The target was a cupin domain-containing protein from Photobacterium.

Target sequence: MKASDGSGYIRTRYPDAEGAWQNSHYHISTYETYIVQSGRILFAELQDGKALIKELTENEVITVKPGVHHNVFVTPNTDLHTVKHGATQVNDWHTSVELDRLLVEQATGK

Starting minibinder sequence: DLLEENEEASESFVEEARENGMSNAEITRTLFHRALVYLALFGDDEEGVEAFLLDVVQIEKKYGLDDADVDEEQF

Folding the sequences together gives this model.
């Protein structure tokens, strides 16, 4: 996946008052680095059948390695950079139904 | 070295681009596109990539460029 200009850089600001989880997925060969310019995100990884969630705030960064199922929840008033790097392949974006299911279960707990 | 080189080049670019009337969004995108070229030099050095990209973010903050347009779509 690439930005509309064909690069590996995406800038995200959500103006909504209520955030949402994106679509859970993984890459075969692409690395993805998230950098929080301002605000807050929740970053989720699928590990050992569980959704491991981390909170990132201003100037915090996390890199997702190929094969790791992940998602991000971008809270309101957040400014986020997403940088895709490493080997680029066609059809390198794959849905993670399992992580989406786990996140719905955990979200009902508040 | 790479961080220092990128910082010097980026600061010179931002100053010139503002003089020439480029938008903050356009300047920011260019800074990150240039950073993407350098990322190949890091190989598997995740910490190096993260430090390099954080440095680009700090340059953006230094010059107040964070008024960039919003892209809400995910690919």
């Amino acid at each position: 996946m690439k930005a509309s200009d064909g690069s590996g850089y995406i800038r995200t600001r959500y103006p909504d008052a209520e955030g949402a989880w994106q679509n859970s997925h993984y890459h075969i060969s692409t690395y993805e680095t998230y950098i929080v310019q301002s605000g807050r995100i929740l970053f989720a990884e699928l590990q050992d059948g569980k959704a491991l969630i981390k909170e990132l705030t201003e100037n915090e960064v996390i890199t997702v390695k190929p094969g790791v199922h992940h998602n991000v929840f971008v809270t309101p008033n957040t400014d986020l950079h997403t940088v895709k790097h490493g080997a680029t392949q066609v059809n390198d974006w794959h849905t993670s139904v399992e992580l989406d299911r786990l996140l719905v279960e955990q979200a009902t707990g508040k | 070295d790479l961080l220092e080189e990128n910082e010097e080049a980026s600061e010179s670019f931002v100053e010139e681009a503002r003089e020439n009337g480029m938008s903050n969004a356009e300047i920011t995108r260019t800074l990150f596109h240039r950073a993407l070229v350098y990322l190949a030099l890091f190989g598997d050095d995740e910490e190096g990539v993260e430090a390099f990209l954080l440095d680009v973010v700090q340059i953006e903050k230094k010059y107040g460029l964070d008024d960039a347009d919003v892209d809400e779509e995910q690919f």

Every structure here was computed, and every statement about binding was inferred from those structures without any measurement.

## Trial 1: Glu4

Changing the binder's glutamate 4 to lysine was predicted to be neutral. This position in the first helix had no lasting contact with the target under either charge, which probably explained the tolerance. The starting sequence remained the working design.

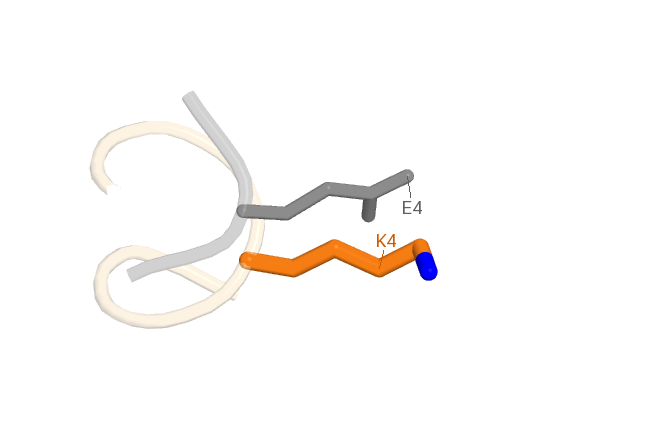
Glutamate 4 to lysine, with the old side chain gray and the new one orange; target residues, blue in these close-ups, are too distant to appear. In every panel, a dashed line is a polar contact in that particular model; the text counts only contacts that most of the models share.

## Trial 2: Leu54

With leucine 54 to aspartate, predicted affinity fell sharply. Leu54, in the binder's third helix, had rested against the target's Asn59, and the variant could not be placed reliably on the target. A likely reason was that a short, charged side chain offered less packing surface and was costly to shield from water. The leucine was kept.

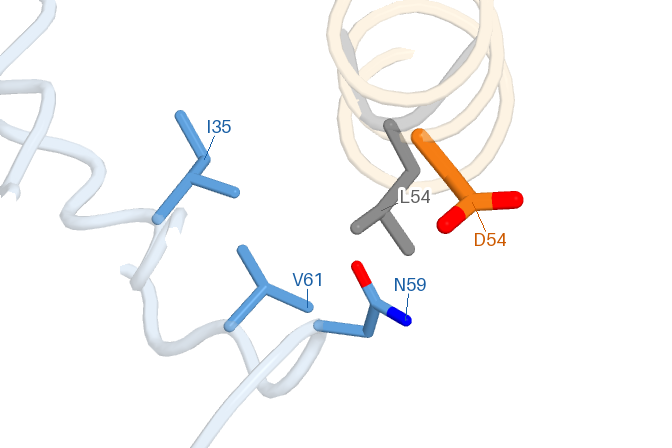
Leucine 54 to aspartate, overlaid on the earlier pose, with target Ile35, Asn59 and Val61.

## Trial 3: Gln74

Glutamine 74 to serine left predicted affinity about the same. In the binder's C-terminal loop, Gln74 had lain against the target's Gln22. The serine met target Ile10 instead, while binder Phe75 settled against target Gln22 and Tyr34. The tail seemed able to trade partners at little cost, and the substitution was not adopted.

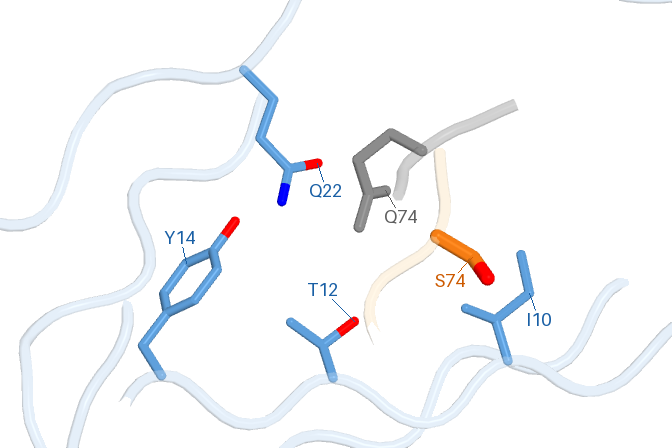
Glutamine 74 to serine, with target Ile10, Thr12, Tyr14 and Gln22.

## Trial 4: Leu36

Leucine 36 to isoleucine was expected to help. From the second helix, the leucine had touched the target's Gly8; the isoleucine kept that contact and also reached target Val83. Binder Phe32 gained Val83 too, and binder Thr28 met target Tyr9, although binder Val49 drew away from target His85.

Isoleucine is the same size as leucine but branches nearer the backbone, and that shape may have fitted this hydrophobic patch more closely. The variant became the working design.

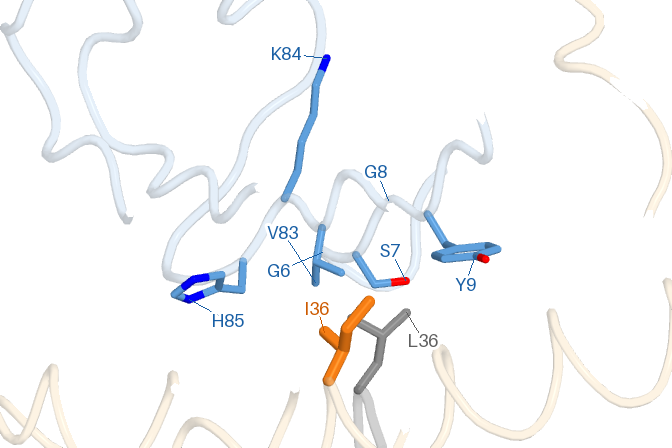
Leucine 36 to isoleucine, with target residues including Gly8, Tyr9, Val83 and His85.

## Trial 5: Leu39 and Glu50

Together, leucine 39 to glutamate and glutamate 50 to glutamine were predicted to be deleterious. In the second helix, position 39 lost its hold on the target's His85. In the third, Gln50 still lay against target Val61 and hydrogen-bonded to Thr63, but lacked the glutamate's bond to the Thr63 backbone. The pose shifted, bringing binder Arg29 to target Met1 and binder Ile36 to His85.

Lost nonpolar packing or weaker hydrogen bonding could have been responsible, and the pairing left this unresolved. Neither substitution was kept.

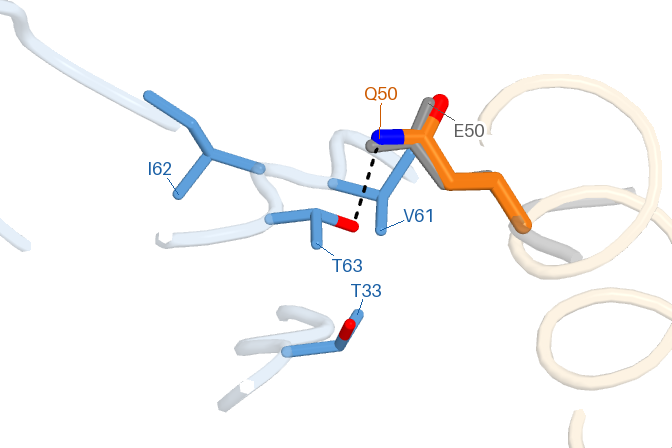
Glutamate 50 to glutamine, with target Thr33, Val61, Ile62 and Thr63.

## Trial 6: Leu53

Predicted affinity fell steeply with leucine 53 to alanine. This third-helix leucine had nestled among Thr33, Ile35 and Val83 on the target's strands, and without it no dependable binding arrangement emerged. Alanine's methyl group was presumably too small to fill the space, leaving a gap in the hydrophobic center of the interface. Leu53 stayed.

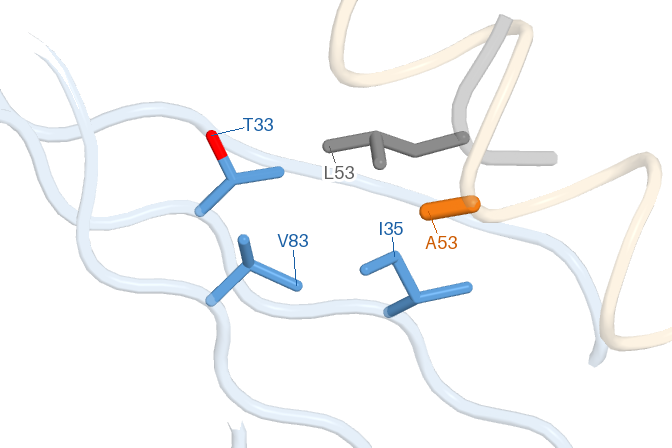
Leucine 53 to alanine, with target Thr33, Ile35 and Val83.

## Trial 7: Asp67

Aspartate 67 to asparagine was expected to hurt. The loop aspartate had only grazed the target's Arg13, whereas Asn67 made a backbone hydrogen bond to it, and binder Glu50 added packing against target Thr63. These gains did not explain the decline, and the working design was unchanged.

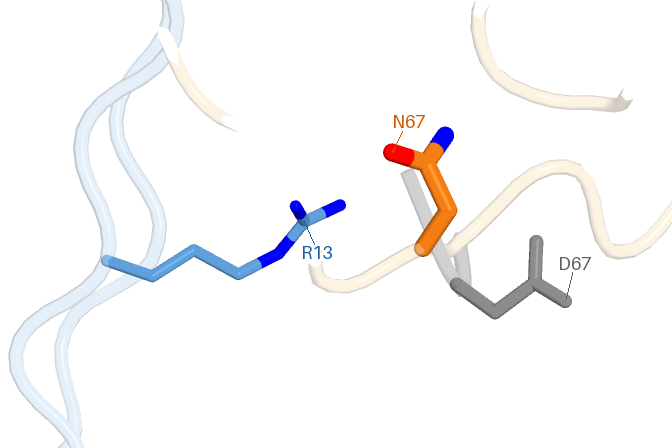
Aspartate 67 to asparagine, with target Arg13.

## Trial 8: Glu60 and Ala68

Predicted affinity rose when glutamate 60 to aspartate was combined with alanine 68 to glycine. In the third helix, the shorter Asp60 preserved the salt bridge to the target's Arg11 but gave up a hydrogen bond to Gln37. In the loop, Gly68 brushed target Arg13, where the alanine had no stable contact in the working design. Elsewhere, binder Thr28 hydrogen-bonded to Arg11, binder Leu54 reached target Val61, and binder Val70 lay against Arg13.

A shorter acid might have favored a closer fit, or glycine's flexibility might have let the loop settle. Neither was tested alone, so the credit belonged to the pair. Both entered the working design.

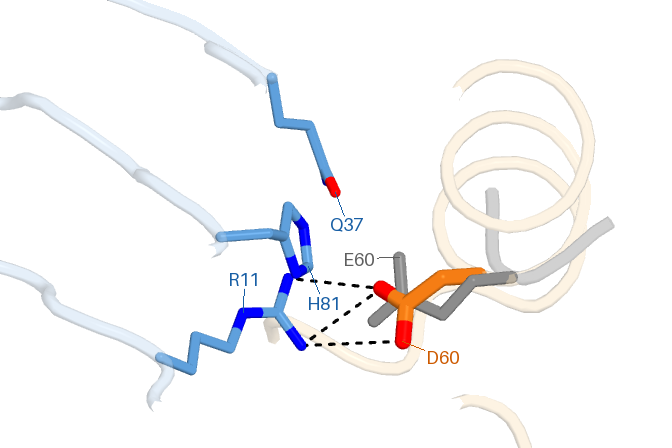
Glutamate 60 to aspartate, with target Arg11, Gln37 and His81.

## Trial 9: Gln58 and Asp67

Glutamine 58 to leucine, made with aspartate 67 to asparagine, was predicted to be neutral. The third-helix glutamine had hydrogen-bonded to the target's Asn59, which the nonpolar leucine could only skim. Position 67 remained at the fringe of target Arg13. The bond to Asn59 therefore appeared dispensable in this combination, and the pair was set aside.

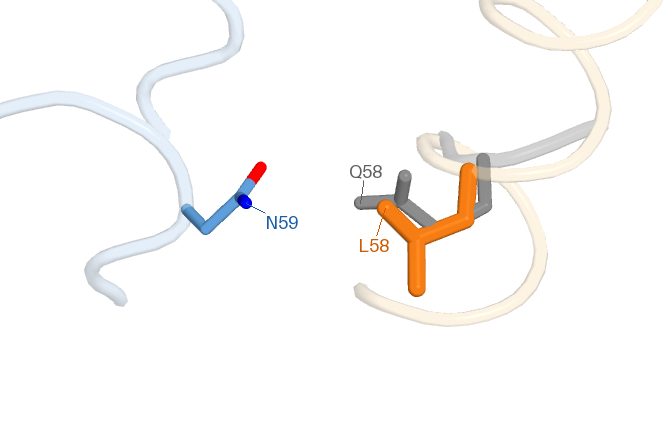
Glutamine 58 to leucine, with target Asn59.

## Trial 10: Asp67

On its own, aspartate 67 to asparagine now made no clear difference to predicted affinity. Both side chains left this loop position in only faint contact with the target's Arg13. The same substitution had been expected to hurt before positions 60 and 68 changed, so its effect may have depended on its surroundings. Asp67 was retained.

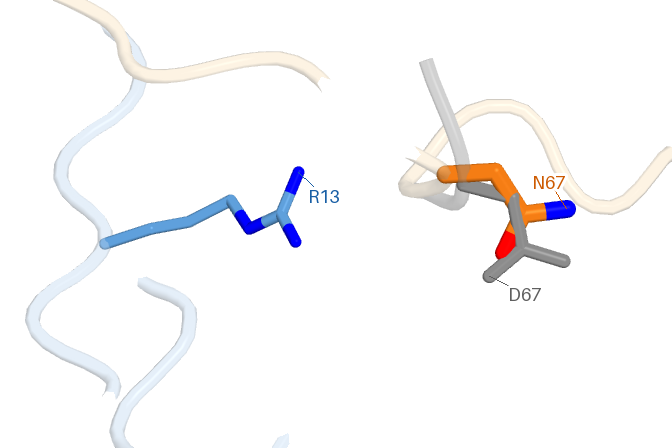
Aspartate 67 to asparagine, beside target Arg13.

## Trial 11: Asp67 and Asp69

Predicted affinity held steady with aspartate 67 to asparagine plus aspartate 69 to glutamate. Position 67 lost its slight contact with the target's Arg13, while position 69, previously free of the target, made a backbone hydrogen bond to that arginine. The loop apparently had several comparable ways to lie there. Neither substitution was carried forward.

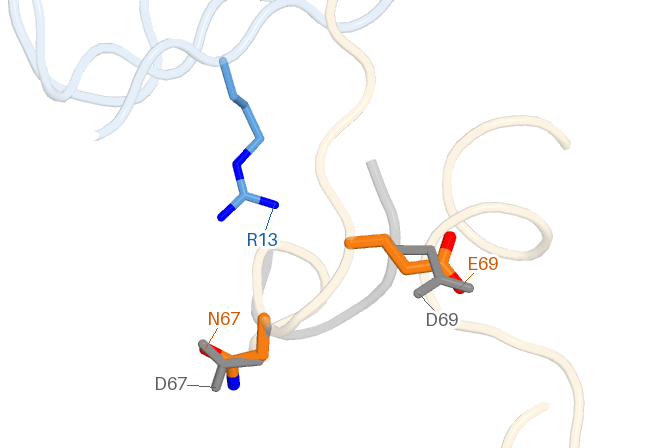
Aspartate 69 to glutamate and aspartate 67 to asparagine, with target Arg13.

## Trial 12: Asp55

Aspartate 55 to serine was expected neither to help nor to hurt. Although it sat in the third helix, neither residue engaged the target consistently. Farther along, binder Gln74 hydrogen-bonded to target Thr12, and binder Phe75 met target Asn23 and Trp93. These new tail contacts brought no predicted benefit, and the working design stood.

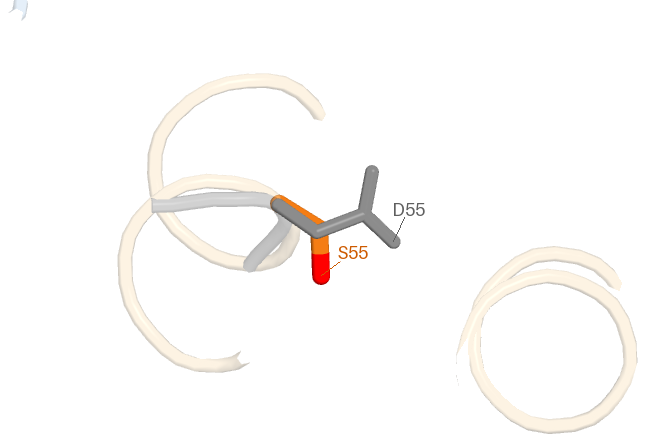
Aspartate 55 to serine, with no target residue near enough to draw.

## Trial 13: Asp69

Taken alone, aspartate 69 to glutamate was predicted to be neutral. The longer side chain brought this loop position just within reach of the target's Arg13. Meanwhile, binder Asp66 lost its backbone hydrogen bond to Arg13, and binder Val70 lost its packing there, suggesting that neither contact was essential. The substitution was dropped.

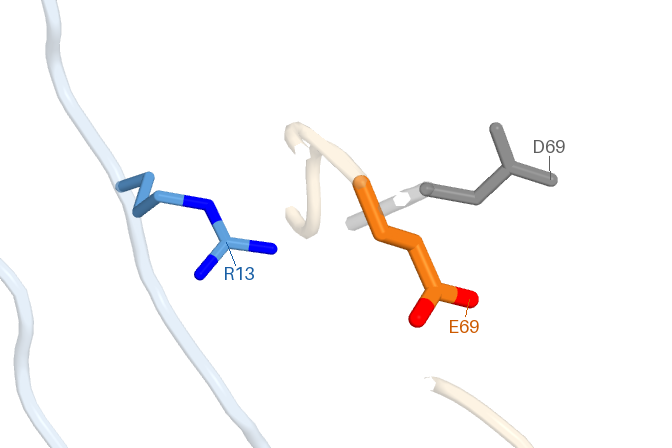
Aspartate 69 to glutamate, with target Arg13.

## Trial 14: Leu39

Leucine 39 to isoleucine had little effect on predicted affinity. Either side chain lay against the target's His85, though binder Leu54 slipped off target Val61 in the variant. Unlike the glutamate in trial 5, isoleucine preserved the His85 contact, consistent with a site that accepted either branched hydrophobic shape. Leu39 remained.

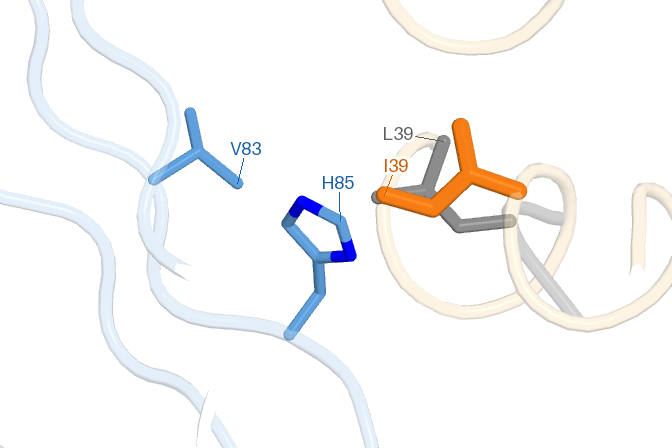
Leucine 39 to isoleucine, with target Val83 and His85.

## Trial 15: Asp67 and Glu72

Combining aspartate 67 to asparagine with glutamate 72 to aspartate left predicted affinity essentially unchanged. Asn67 moved clear of the target's Arg13, and Asp72 lightly touched target Ile10 and Thr12, which the glutamate had not. Binder Leu54 again lost target Val61. The loop contacts were probably too slight to matter, and the pair was not kept.

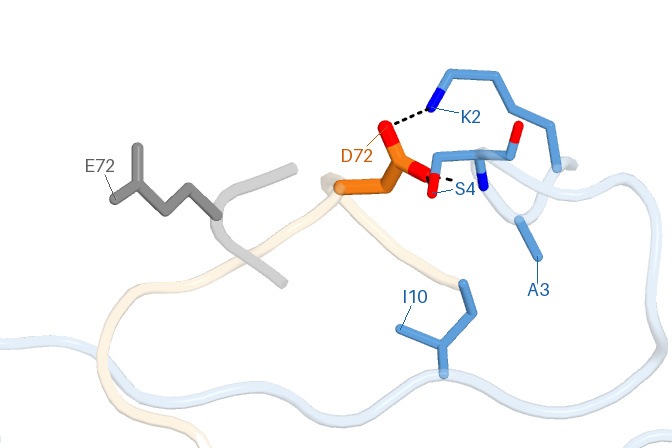
Glutamate 72 to aspartate, with the old binder overlaid on the new pose and target Lys2, Ala3, Ser4 and Ile10 drawn.

## Trial 16: Arg29 and Asp69

Arginine 29 to lysine, together with aspartate 69 to glutamate, was predicted to be neutral. From the second helix, Arg29 had formed a salt bridge with the target's Asp5 and leaned on Tyr9. Lysine kept the positive charge but only grazed those residues, and position 69 stayed off the target before and after. The working design did not change.

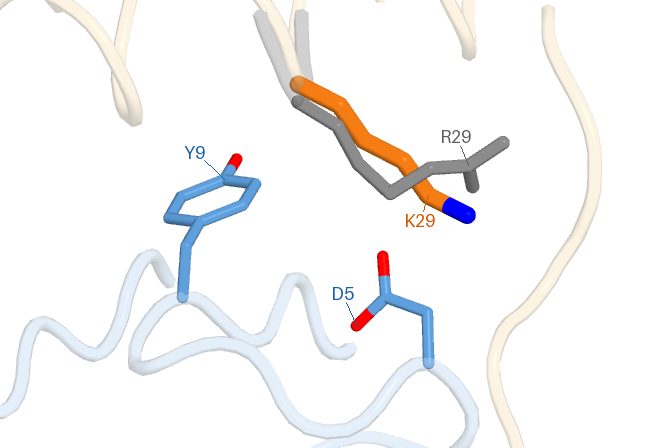
Arginine 29 to lysine, with target Asp5 and Tyr9.

## Trial 17: Arg29

By itself, arginine 29 to lysine also left predicted affinity level. The salt bridge to the target's Asp5 disappeared, and only a faint touch on Tyr9 survived. This isolated substitution suggested that the bridge contributed little, as is common when water competes for charged groups. Arg29 was nevertheless retained.

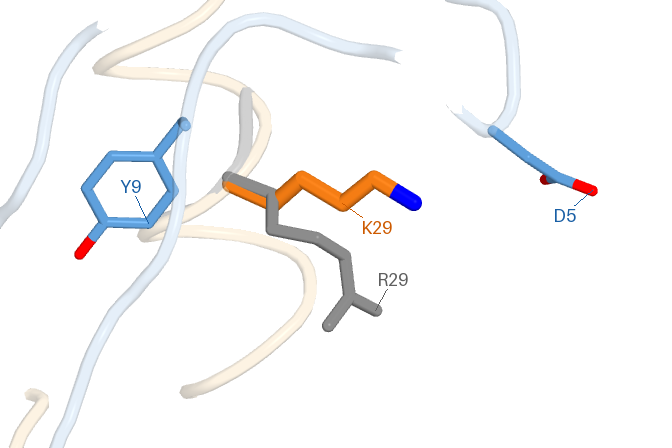
Arginine 29 to lysine, beside target Asp5 and Tyr9.

## Trial 18: Val49

No real change in predicted affinity followed valine 49 to isoleucine. The third-helix valine had been in marginal contact with the target's Thr33 and His85, and the larger isoleucine sat more fully against His85. There seemed to be room for the extra carbon but little reward for it, so Val49 stayed.

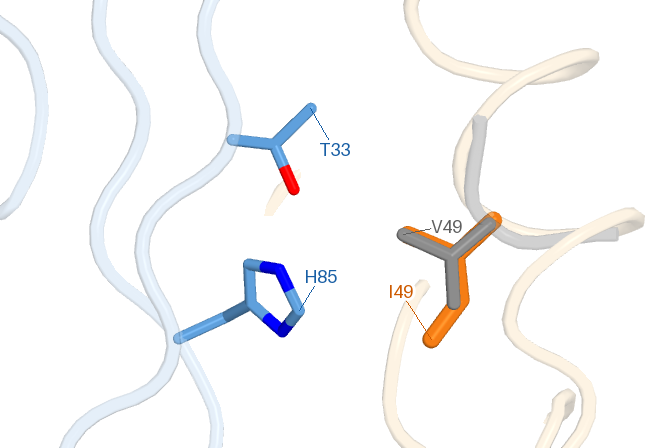
Valine 49 to isoleucine, with target Thr33 and His85.

## Trial 19: Glu46

Glutamate 46 to aspartate lowered predicted affinity. In the third helix, Glu46 had both lain against the target's Thr63 and formed a salt bridge with Lys65. Aspartate kept the bridge but no longer reached Thr63, against which binder Glu50 now packed. Binder Leu54 also lost target Val61, though that had happened in neutral trials too. The glutamate's length, beyond its charge, probably mattered here, and it was kept.

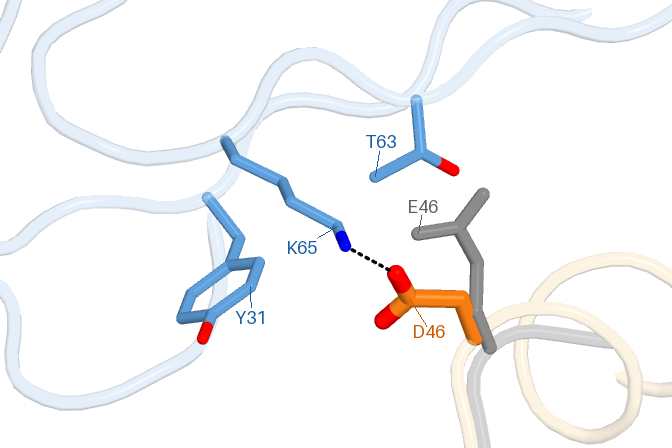
Glutamate 46 to aspartate, with target Tyr31, Thr63 and Lys65.

## The resulting design

The best design overall came from trial 8 and carried leucine 36 to isoleucine, glutamate 60 to aspartate and alanine 68 to glycine. Its predicted affinity was far above that of the start, and its interface was modelled with confidence.

Final sequence: DLLEENEEASESFVEEARENGMSNAEITRTLFHRAIVYLALFGDDEEGVEAFLLDVVQIDKKYGLDDGDVDEEQF

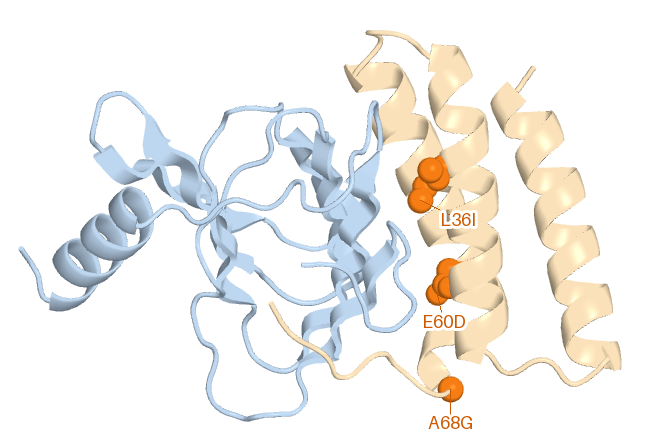
The final complex, with the target pale blue, the binder pale orange and the substituted side chains as orange spheres.

The predictions favored a hydrophobic center, presented by the binder's second and third helices. Position 53 called for a bulky nonpolar side chain against the target's Thr33, Ile35 and Val83, and position 54 favored leucine beside target Asn59 and Val61. Isoleucine was preferred to leucine at position 36, over target Gly8 and Val83, while either served at position 39 against target His85. Binder Phe32 and Val57 completed this surface around target His81, but were never varied.

Around that center, the predictions favored a long acidic residue at position 46 for the target's Thr63 and Lys65. Binder Glu50 hydrogen-bonded to Thr63, and binder Asp60 paired with target Arg11, with the advantage of Asp60 seen only alongside Gly68. Binder positions 4, 29, 49 and 55 and most tested loop positions tolerated substitution without gain, although asparagine at 67 never helped and was once expected to hurt. The changes to avoid, by these predictions, were shrinking Leu53 to alanine, placing aspartate at 54, shortening Glu46, and combining glutamate at 39 with glutamine at 50.